# Mutational analysis of an antibody Fv against a HicA family toxin

The site on this type II toxin-antitoxin HicA family toxin, from a Deltaproteobacteria bacterium, poses a mixed chemical problem. Its strands and loops expose hydrophobic side chains beside charged and polar ones, so a binder must cover the former while accommodating the latter.

Target sequence: MNYTGKHLTKAALKLGYMIKEGGKHILVFDPTTGRLISIFPRGKIKKKGTLAAILKQLGVTEAELKNLI

Starting Fv: VH: QVQLQESGPGLVAPSQSLSITCTVSGFSLSISDINWVRQPPGKGLEWLGMIEYKGKTYYNSALKSRLSISKDNSKSQVFLKMNSLHTDDTARYYCARDFLGGLDYWGQGTTLTVSS VL: DIVLTQSPASLSASVGETVTITCRASGNLKLNIAWYQQKQGKSPQLLVYYSDFLADGVPSRFSGSGSGTQYSLKINSLQPDDFGSYYCQHNPQYVGTFGGGTKLEIK

Backbone model:
Amino acid sequence: MNYTGKHLTKAALKLGYMIKEGGKHILVFDPTTGRLISIFPRGKIKKKGTLAAILKQLGVTEAELKNLI
Amino acid sequence: QVQLQESGPGLVAPSQSLSITCTVSGFSLSISDINWVRQPPGKGLEWLGMIEYKGKTYYNSALKSRLSISKDNSKSQVFLKMNSLHTDDTARYYCARDFLGGLDYWGQGTTLTVSS
Amino acid sequence: DIVLTQSPASLSASVGETVTITCRASGNLKLNIAWYQQKQGKSPQLLVYYSDFLADGVPSRFSGSGSGTQYSLKINSLQPDDFGSYYCQHNPQYVGTFGGGTKLEIK
Repeated sequence: MNYTGKHLTKAALKLGYMIKEGGKHILVFDPTTGRLISIFPRGKIKKKGTLAAILKQLGVTEAELKNLI
Repeated sequence: QVQLQESGPGLVAPSQSLSITCTVSGFSLSISDINWVRQPPGKGLEWLGMIEYKGKTYYNSALKSRLSISKDNSKSQVFLKMNSLHTDDTARYYCARDFLGGLDYWGQGTTLTVSS
Repeated sequence: DIVLTQSPASLSASVGETVTITCRASGNLKLNIAWYQQKQGKSPQLLVYYSDFLADGVPSRFSGSGSGTQYSLKINSLQPDDFGSYYCQHNPQYVGTFGGGTKLEIK
């Protein structure tokens, strides 16, 4: 598990999502509708299941994520 | 600038029906979710229901049998209808936009009084 | 259905004090809670969304916190303009539930 919230934020911005950063969590929104797409911690994503869920919510594979970060 | 404004009949007799119109500007209903909330005098906020951007509706389960929400995207209007009114329905009625996890813009509200 | 129990129902405080209002839920909200301020005779205004994110234009003396079933709104250094009613809301897509409110009055 090598990914942090900063990596996911960079990818989300490149995918065209809106980002709101808090002290502990990052929110990802569809900029058109304002609907929540994903929420993740700023720090390291510790569980593979959590990462897989976030990637599904962002609409990318891990390979695509690596190309965005 | 984002604005919402409610308009309604003001005074209605018991057993009749309420119809309130929410007119919006500064954003498009075709991509926005609108909620309805009411507040009886001196009391708290009560969620009534919502219409999501594609037109599907959801209602407070306690009121569902009496409520209907619809909209006309081309007129920038959302409609709230409530049947079988009784005096407990006396309240200020609001429409509000749901954006980024909260109701970020509210109308000024319109007062409904249900009285003989 | 999620039930929100807000406490206290009313609260008196002086300008300059710090106050905390709590919202307890009957189930896990997964941070999906908003806070609103309503001044007498006015529409509610969004203060906080997703537990601890400030809405645009809200002063930093307001802060939200919490997780799971218990959430709080904290107001540091109360100003005269902060007196009014406060509501929490669980606002998942397609459902909205409000707490009972907290009336904050000047002592």

All structures are modeled, and every outcome is a prediction computed from them, not a measurement. Binder residues carry H: (heavy chain) or L: (light chain) and are numbered sequentially along each chain; target residues have no prefix. Each candidate is built from and compared with the parent sequence, the best design up to that point.

## 1. L:F53A

L:F53A ranks worse than the starting sequence. The CDR-L2 phenylalanine lies against K20, E21, G22, H25 and L27, and with alanine the Fv has no reliable modeled placement. A methyl group is probably too small to cover this patch.

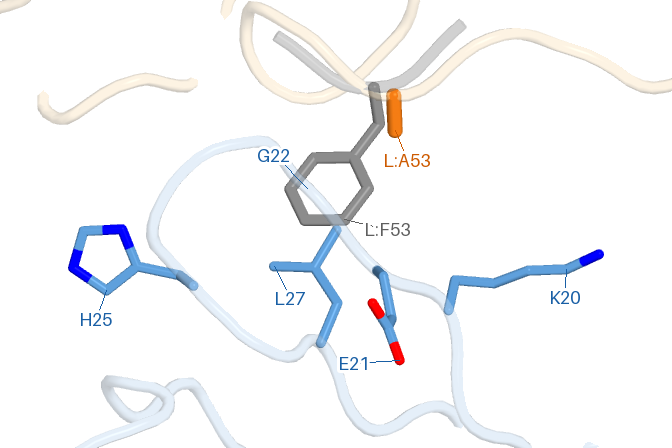
L:F53A beside K20, E21, G22, H25 and L27, with the old side chain gray, the new one orange and target residues blue. The close-ups each come from a single predicted structure, whose polar contacts are dashed; the text counts only contacts that most of the models share.

## 2. H:G101L

H:G101L scores far above the parent sequence. The CDR-H3 glycine makes no consistent contact, whereas leucine reaches F29 and L36. Burying these hydrophobic residues appears to outweigh the loss of L:L31 packing against H25 and L:Y50 against L36. This candidate becomes the parent sequence.

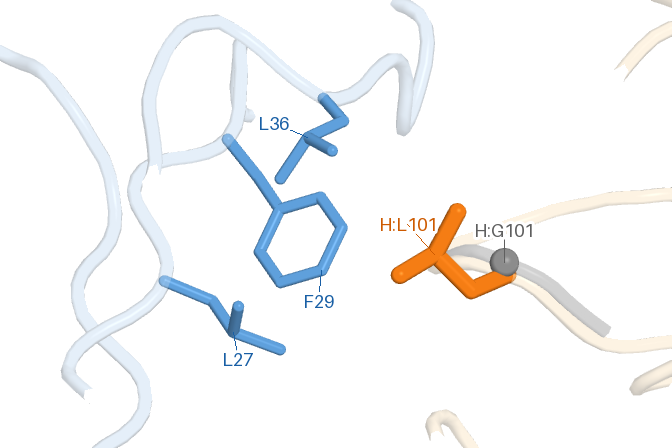
H:G101L with L27, F29 and L36.

## 3. H:L100A

H:L100A is predicted to be strongly deleterious. This CDR-H3 leucine contacts M18, F29 and G34, and its backbone hydrogen-bonds to that of G34. Alanine could in principle keep the bond, yet the binding mode becomes uncertain, suggesting that side-chain packing holds the loop in place.

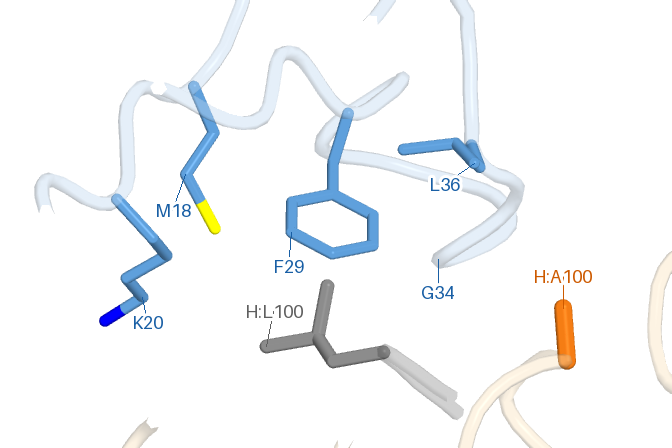
H:L100A overlaid on the parent pose, with M18, K20, F29, G34 and L36.

## 4. H:D33E/L:Y50I

H:D33E/L:Y50I ranks far worse. In CDR-H1, glutamate retains the salt bridge to R35 and adds packing against it, while in CDR-L2, isoleucine keeps L27 but exchanges I39 for F29. L:Y94 gains a hydrogen bond to R35. However, H:I31 loses its backbone hydrogen bond to R35, L:Y49 leaves F29 and L:F53 leaves L27. The cost may lie in this wider rearrangement.

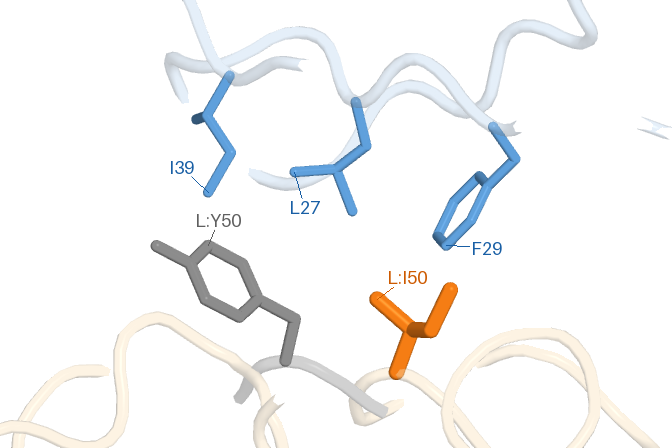
L:Y50I with L27, F29 and I39.

## 5. H:S32G/H:Y53V

H:S32G/H:Y53V is expected to reduce affinity sharply. In the parent sequence, H:S32 only grazes R35, while H:Y53 in CDR-H2 rests against it. The candidate cannot be placed with confidence. Valine may cover the arginine poorly, or glycine may loosen CDR-H1.

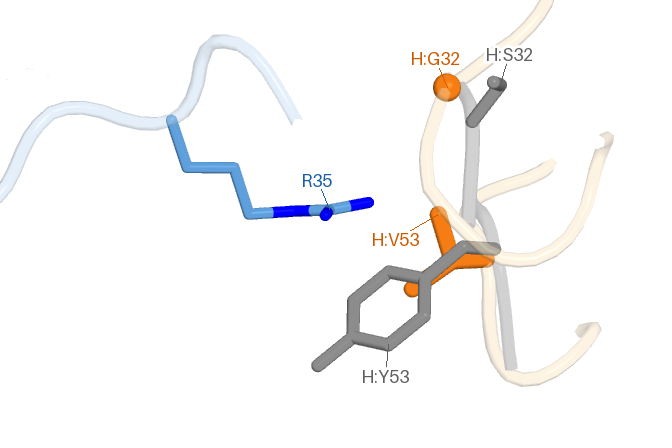
H:S32G/H:Y53V superimposed on the parent pose near R35.

## 6. L:Y49A/L:Y50R

L:Y49A/L:Y50R scores far below the parent sequence. Truncating the framework tyrosine L:Y49 removes its contact with F29, and L:R50 keeps L27 but loses I39. A new hydrogen bond from L:D52 to the G23 backbone apparently cannot offset the reduced aromatic cover of the hydrophobic strands.

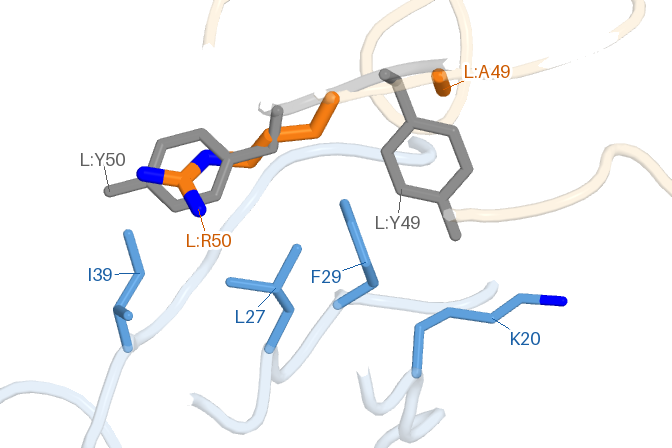
L:Y49A/L:Y50R with K20, L27, F29 and I39.

## 7. L:F53W

With L:F53W, the design ranks far worse. Phenylalanine contacts K20, E21, G22 and L27, whereas tryptophan yields no dependable model of the complex. Together with the alanine result, this suggests that the position is sensitive to size and shape, and that aromaticity alone is insufficient.

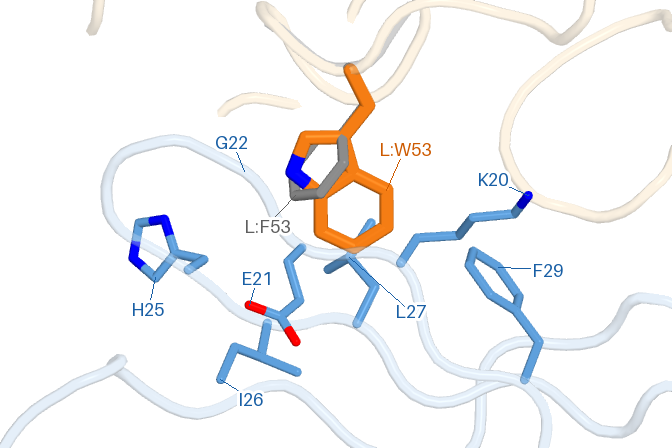
L:F53W overlaid on the parent pose, with K20, E21, G22, H25, I26, L27 and F29.

## 8. H:Y53V/H:L101I

A large reduction in affinity is expected for H:Y53V/H:L101I. The original residues cover R35 and the F29/L36 patch, respectively, and the candidate has no well-defined pose. Both replacements are β-branched, placing bulk near the backbone where it may fit poorly, but their effects cannot be separated.

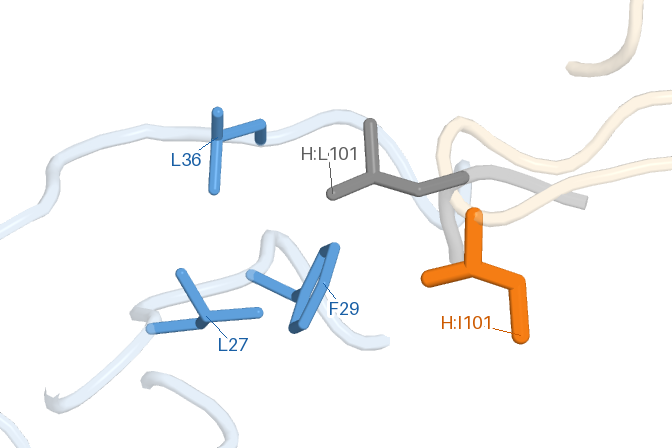
H:L101I superimposed on the parent pose, with L27, F29 and L36.

## 9. H:Y53D/L:F53N

H:Y53D/L:F53N is predicted to be highly deleterious. Small polar groups replace the rings that meet R35 and the patch around K20 and L27, and the placement becomes unreliable. Aspartate could pair with arginine, but any such attraction seems insufficient to replace the packing.

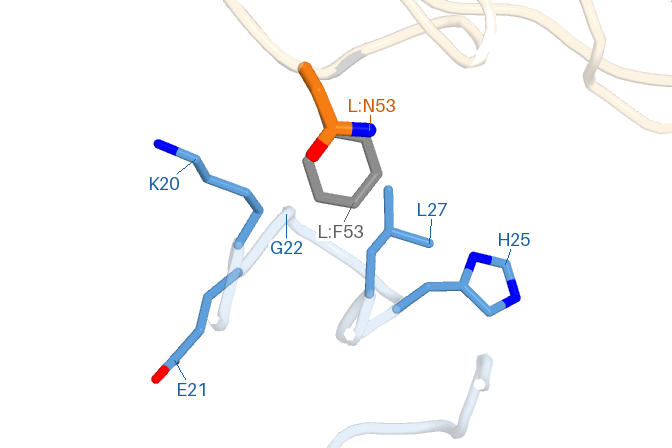
L:F53N overlaid on the parent pose, with K20, E21, G22, H25 and L27.

## 10. H:Y53I

H:Y53I alone scores far below the parent sequence. Tyrosine's packing against R35 gives way to an uncertain binding mode. Hydrophobicity is therefore unlikely to be enough here, and β-branching, shared with the earlier valine, is a plausible liability.

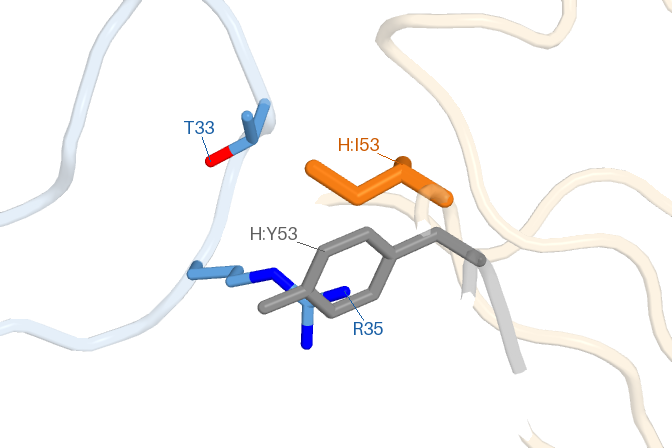
H:Y53I with T33 and R35.

## 11. H:L100I/L:D56F

H:L100I/L:D56F ranks worse. Isoleucine preserves the M18 and F29 contacts and the backbone hydrogen bond, but no longer packs against G34. In CDR-L2, phenylalanine removes the L:D56 salt bridge to K20 and finds no stable contact. H:L101 also loses L36, and L:Y49 loses F29. Looser packing and the missing charge pair may both contribute.

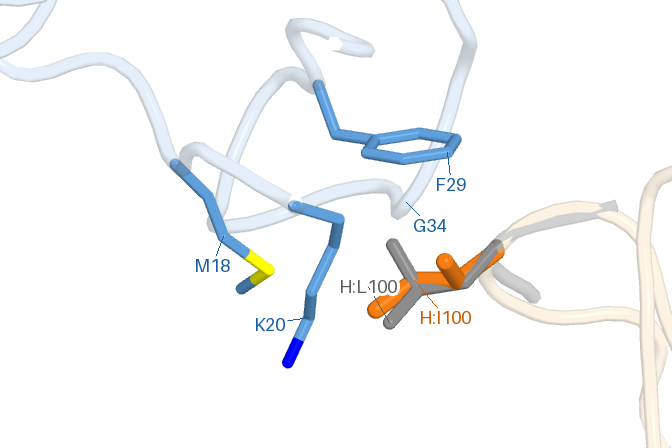
H:L100I with M18, K20, F29 and G34.

## 12. L:Y50D/L:F53L

L:Y50D/L:F53L is expected to reduce affinity greatly. The two rings together span K20, E21, G22, L27 and I39, and without them no convincing pose emerges. A carboxylate is probably costly beside L27 and I39, and leucine may not reproduce phenylalanine's flat contact surface.

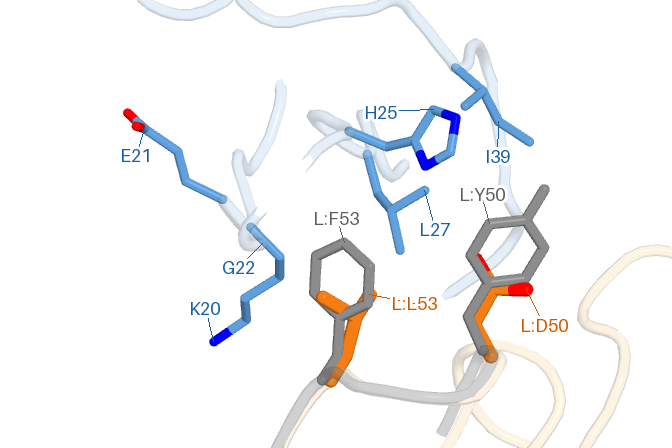
L:Y50D/L:F53L superimposed on the parent pose, with K20, E21, G22, H25, L27 and I39.

## 13. H:I31K/L:Q93R

H:I31K/L:Q93R is predicted to be beneficial. The CDR-H1 position trades a backbone hydrogen bond to R35 for packing against T32. In CDR-L3, a glutamine without consistent contacts becomes an arginine near R35, a potentially repulsive arrangement, and L:Y49 loses F29. These contacts do not readily explain the gain. Both mutations are carried forward.

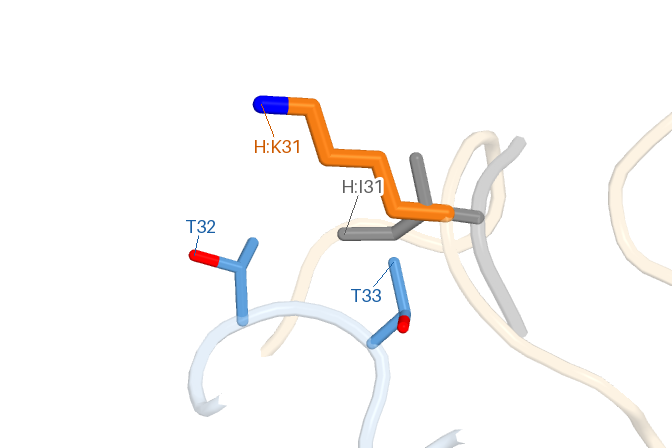
H:I31K with T32 and T33.

## 14. H:Y53L/L:N32F

H:Y53L/L:N32F scores above the updated parent sequence. Leucine maintains packing against R35 and adds T33, while H:E52 gains a salt bridge to R35. In CDR-L1, phenylalanine reaches L36, where asparagine had no stable contact. Leucine branches farther from the backbone than isoleucine or valine and may fit better, although the added cover of L36 could equally account for the gain. Both mutations join the parent sequence.

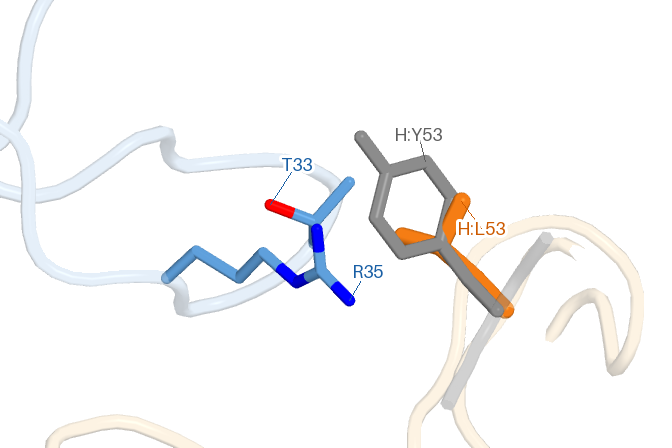
H:Y53L with T33 and R35.

## 15. H:L100W/L:F53W

H:L100W/L:F53W ranks far worse. Indoles replace the leucine against M18, F29 and G34 and the phenylalanine against K20, E21, G22, H25 and L27, leaving the complex poorly defined. Crowding is plausible, but L:F53W was already strongly unfavorable alone, so the effect of H:L100W remains unresolved.

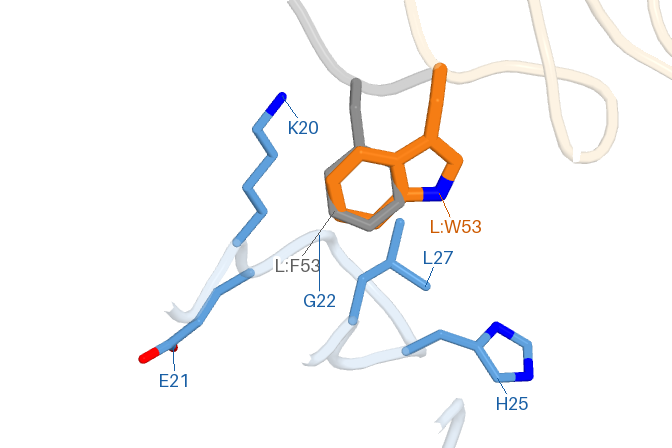
L:F53W with K20, E21, G22, H25 and L27.

## 16. H:D33E/L:Y50K

For H:D33E/L:Y50K, the predicted effect is strongly deleterious. The parent sequence pairs H:D33 with R35 and sets L:Y50 against H25, L27 and I39, whereas the candidate has no trustworthy pose. Lysine may suit this largely nonpolar patch poorly, and the longer glutamate may disturb the geometry around R35.

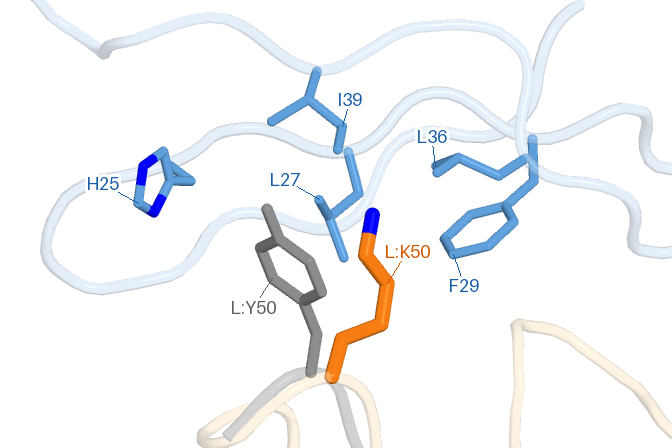
L:Y50K overlaid on the parent pose, with H25, L27, F29, L36 and I39.

## Final design and site preferences

Candidate 14 is the best overall, carrying H:I31K/H:Y53L/H:G101L/L:N32F/L:Q93R. It ranks far better than the starting Fv, and its interface is predicted with confidence.

Final Fv: VH: QVQLQESGPGLVAPSQSLSITCTVSGFSLSKSDINWVRQPPGKGLEWLGMIELKGKTYYNSALKSRLSISKDNSKSQVFLKMNSLHTDDTARYYCARDFLLGLDYWGQGTTLTVSS VL: DIVLTQSPASLSASVGETVTITCRASGNLKLFIAWYQQKQGKSPQLLVYYSDFLADGVPSRFSGSGSGTQYSLKINSLQPDDFGSYYCQHNPRYVGTFGGGTKLEIK

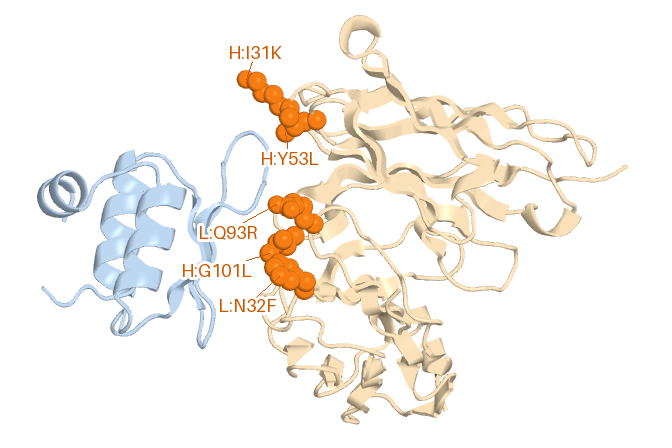
The final complex, with the target pale blue, the binder pale orange and side chains that differ from the start as orange spheres.

The predictions favor a hydrophobic center, with leucines H:L100 and H:L101 covering M18, F29 and L36 and a backbone hydrogen bond joining H:L100 to G34. Beside it, they favor phenylalanine at L:F53, against K20, E21, G22, H25 and L27. Single mutations support all three choices. The aromatic residues L:F32, L:Y49 and L:Y50 extend the cover over L36, L27 and I39, though they are varied only in pairs; H:F99, against T33 and G34, is never varied.

Around this center, the favored design meets basic residues with acidic ones: H:D33 and H:E52 pair with R35, and L:D56 with K20. R35 also takes packing from H:Y53 or, in the presence of L:F32, H:L53.

The predictions argue against alanine at H:L100, alanine or tryptophan at L:F53, and isoleucine, and probably valine, at H:Y53. With less certainty about the individual causes, they also disfavor charged or aliphatic replacements for L:Y50, isoleucine in place of either CDR-H3 leucine, lengthening H:D33 and removing the charge of L:D56.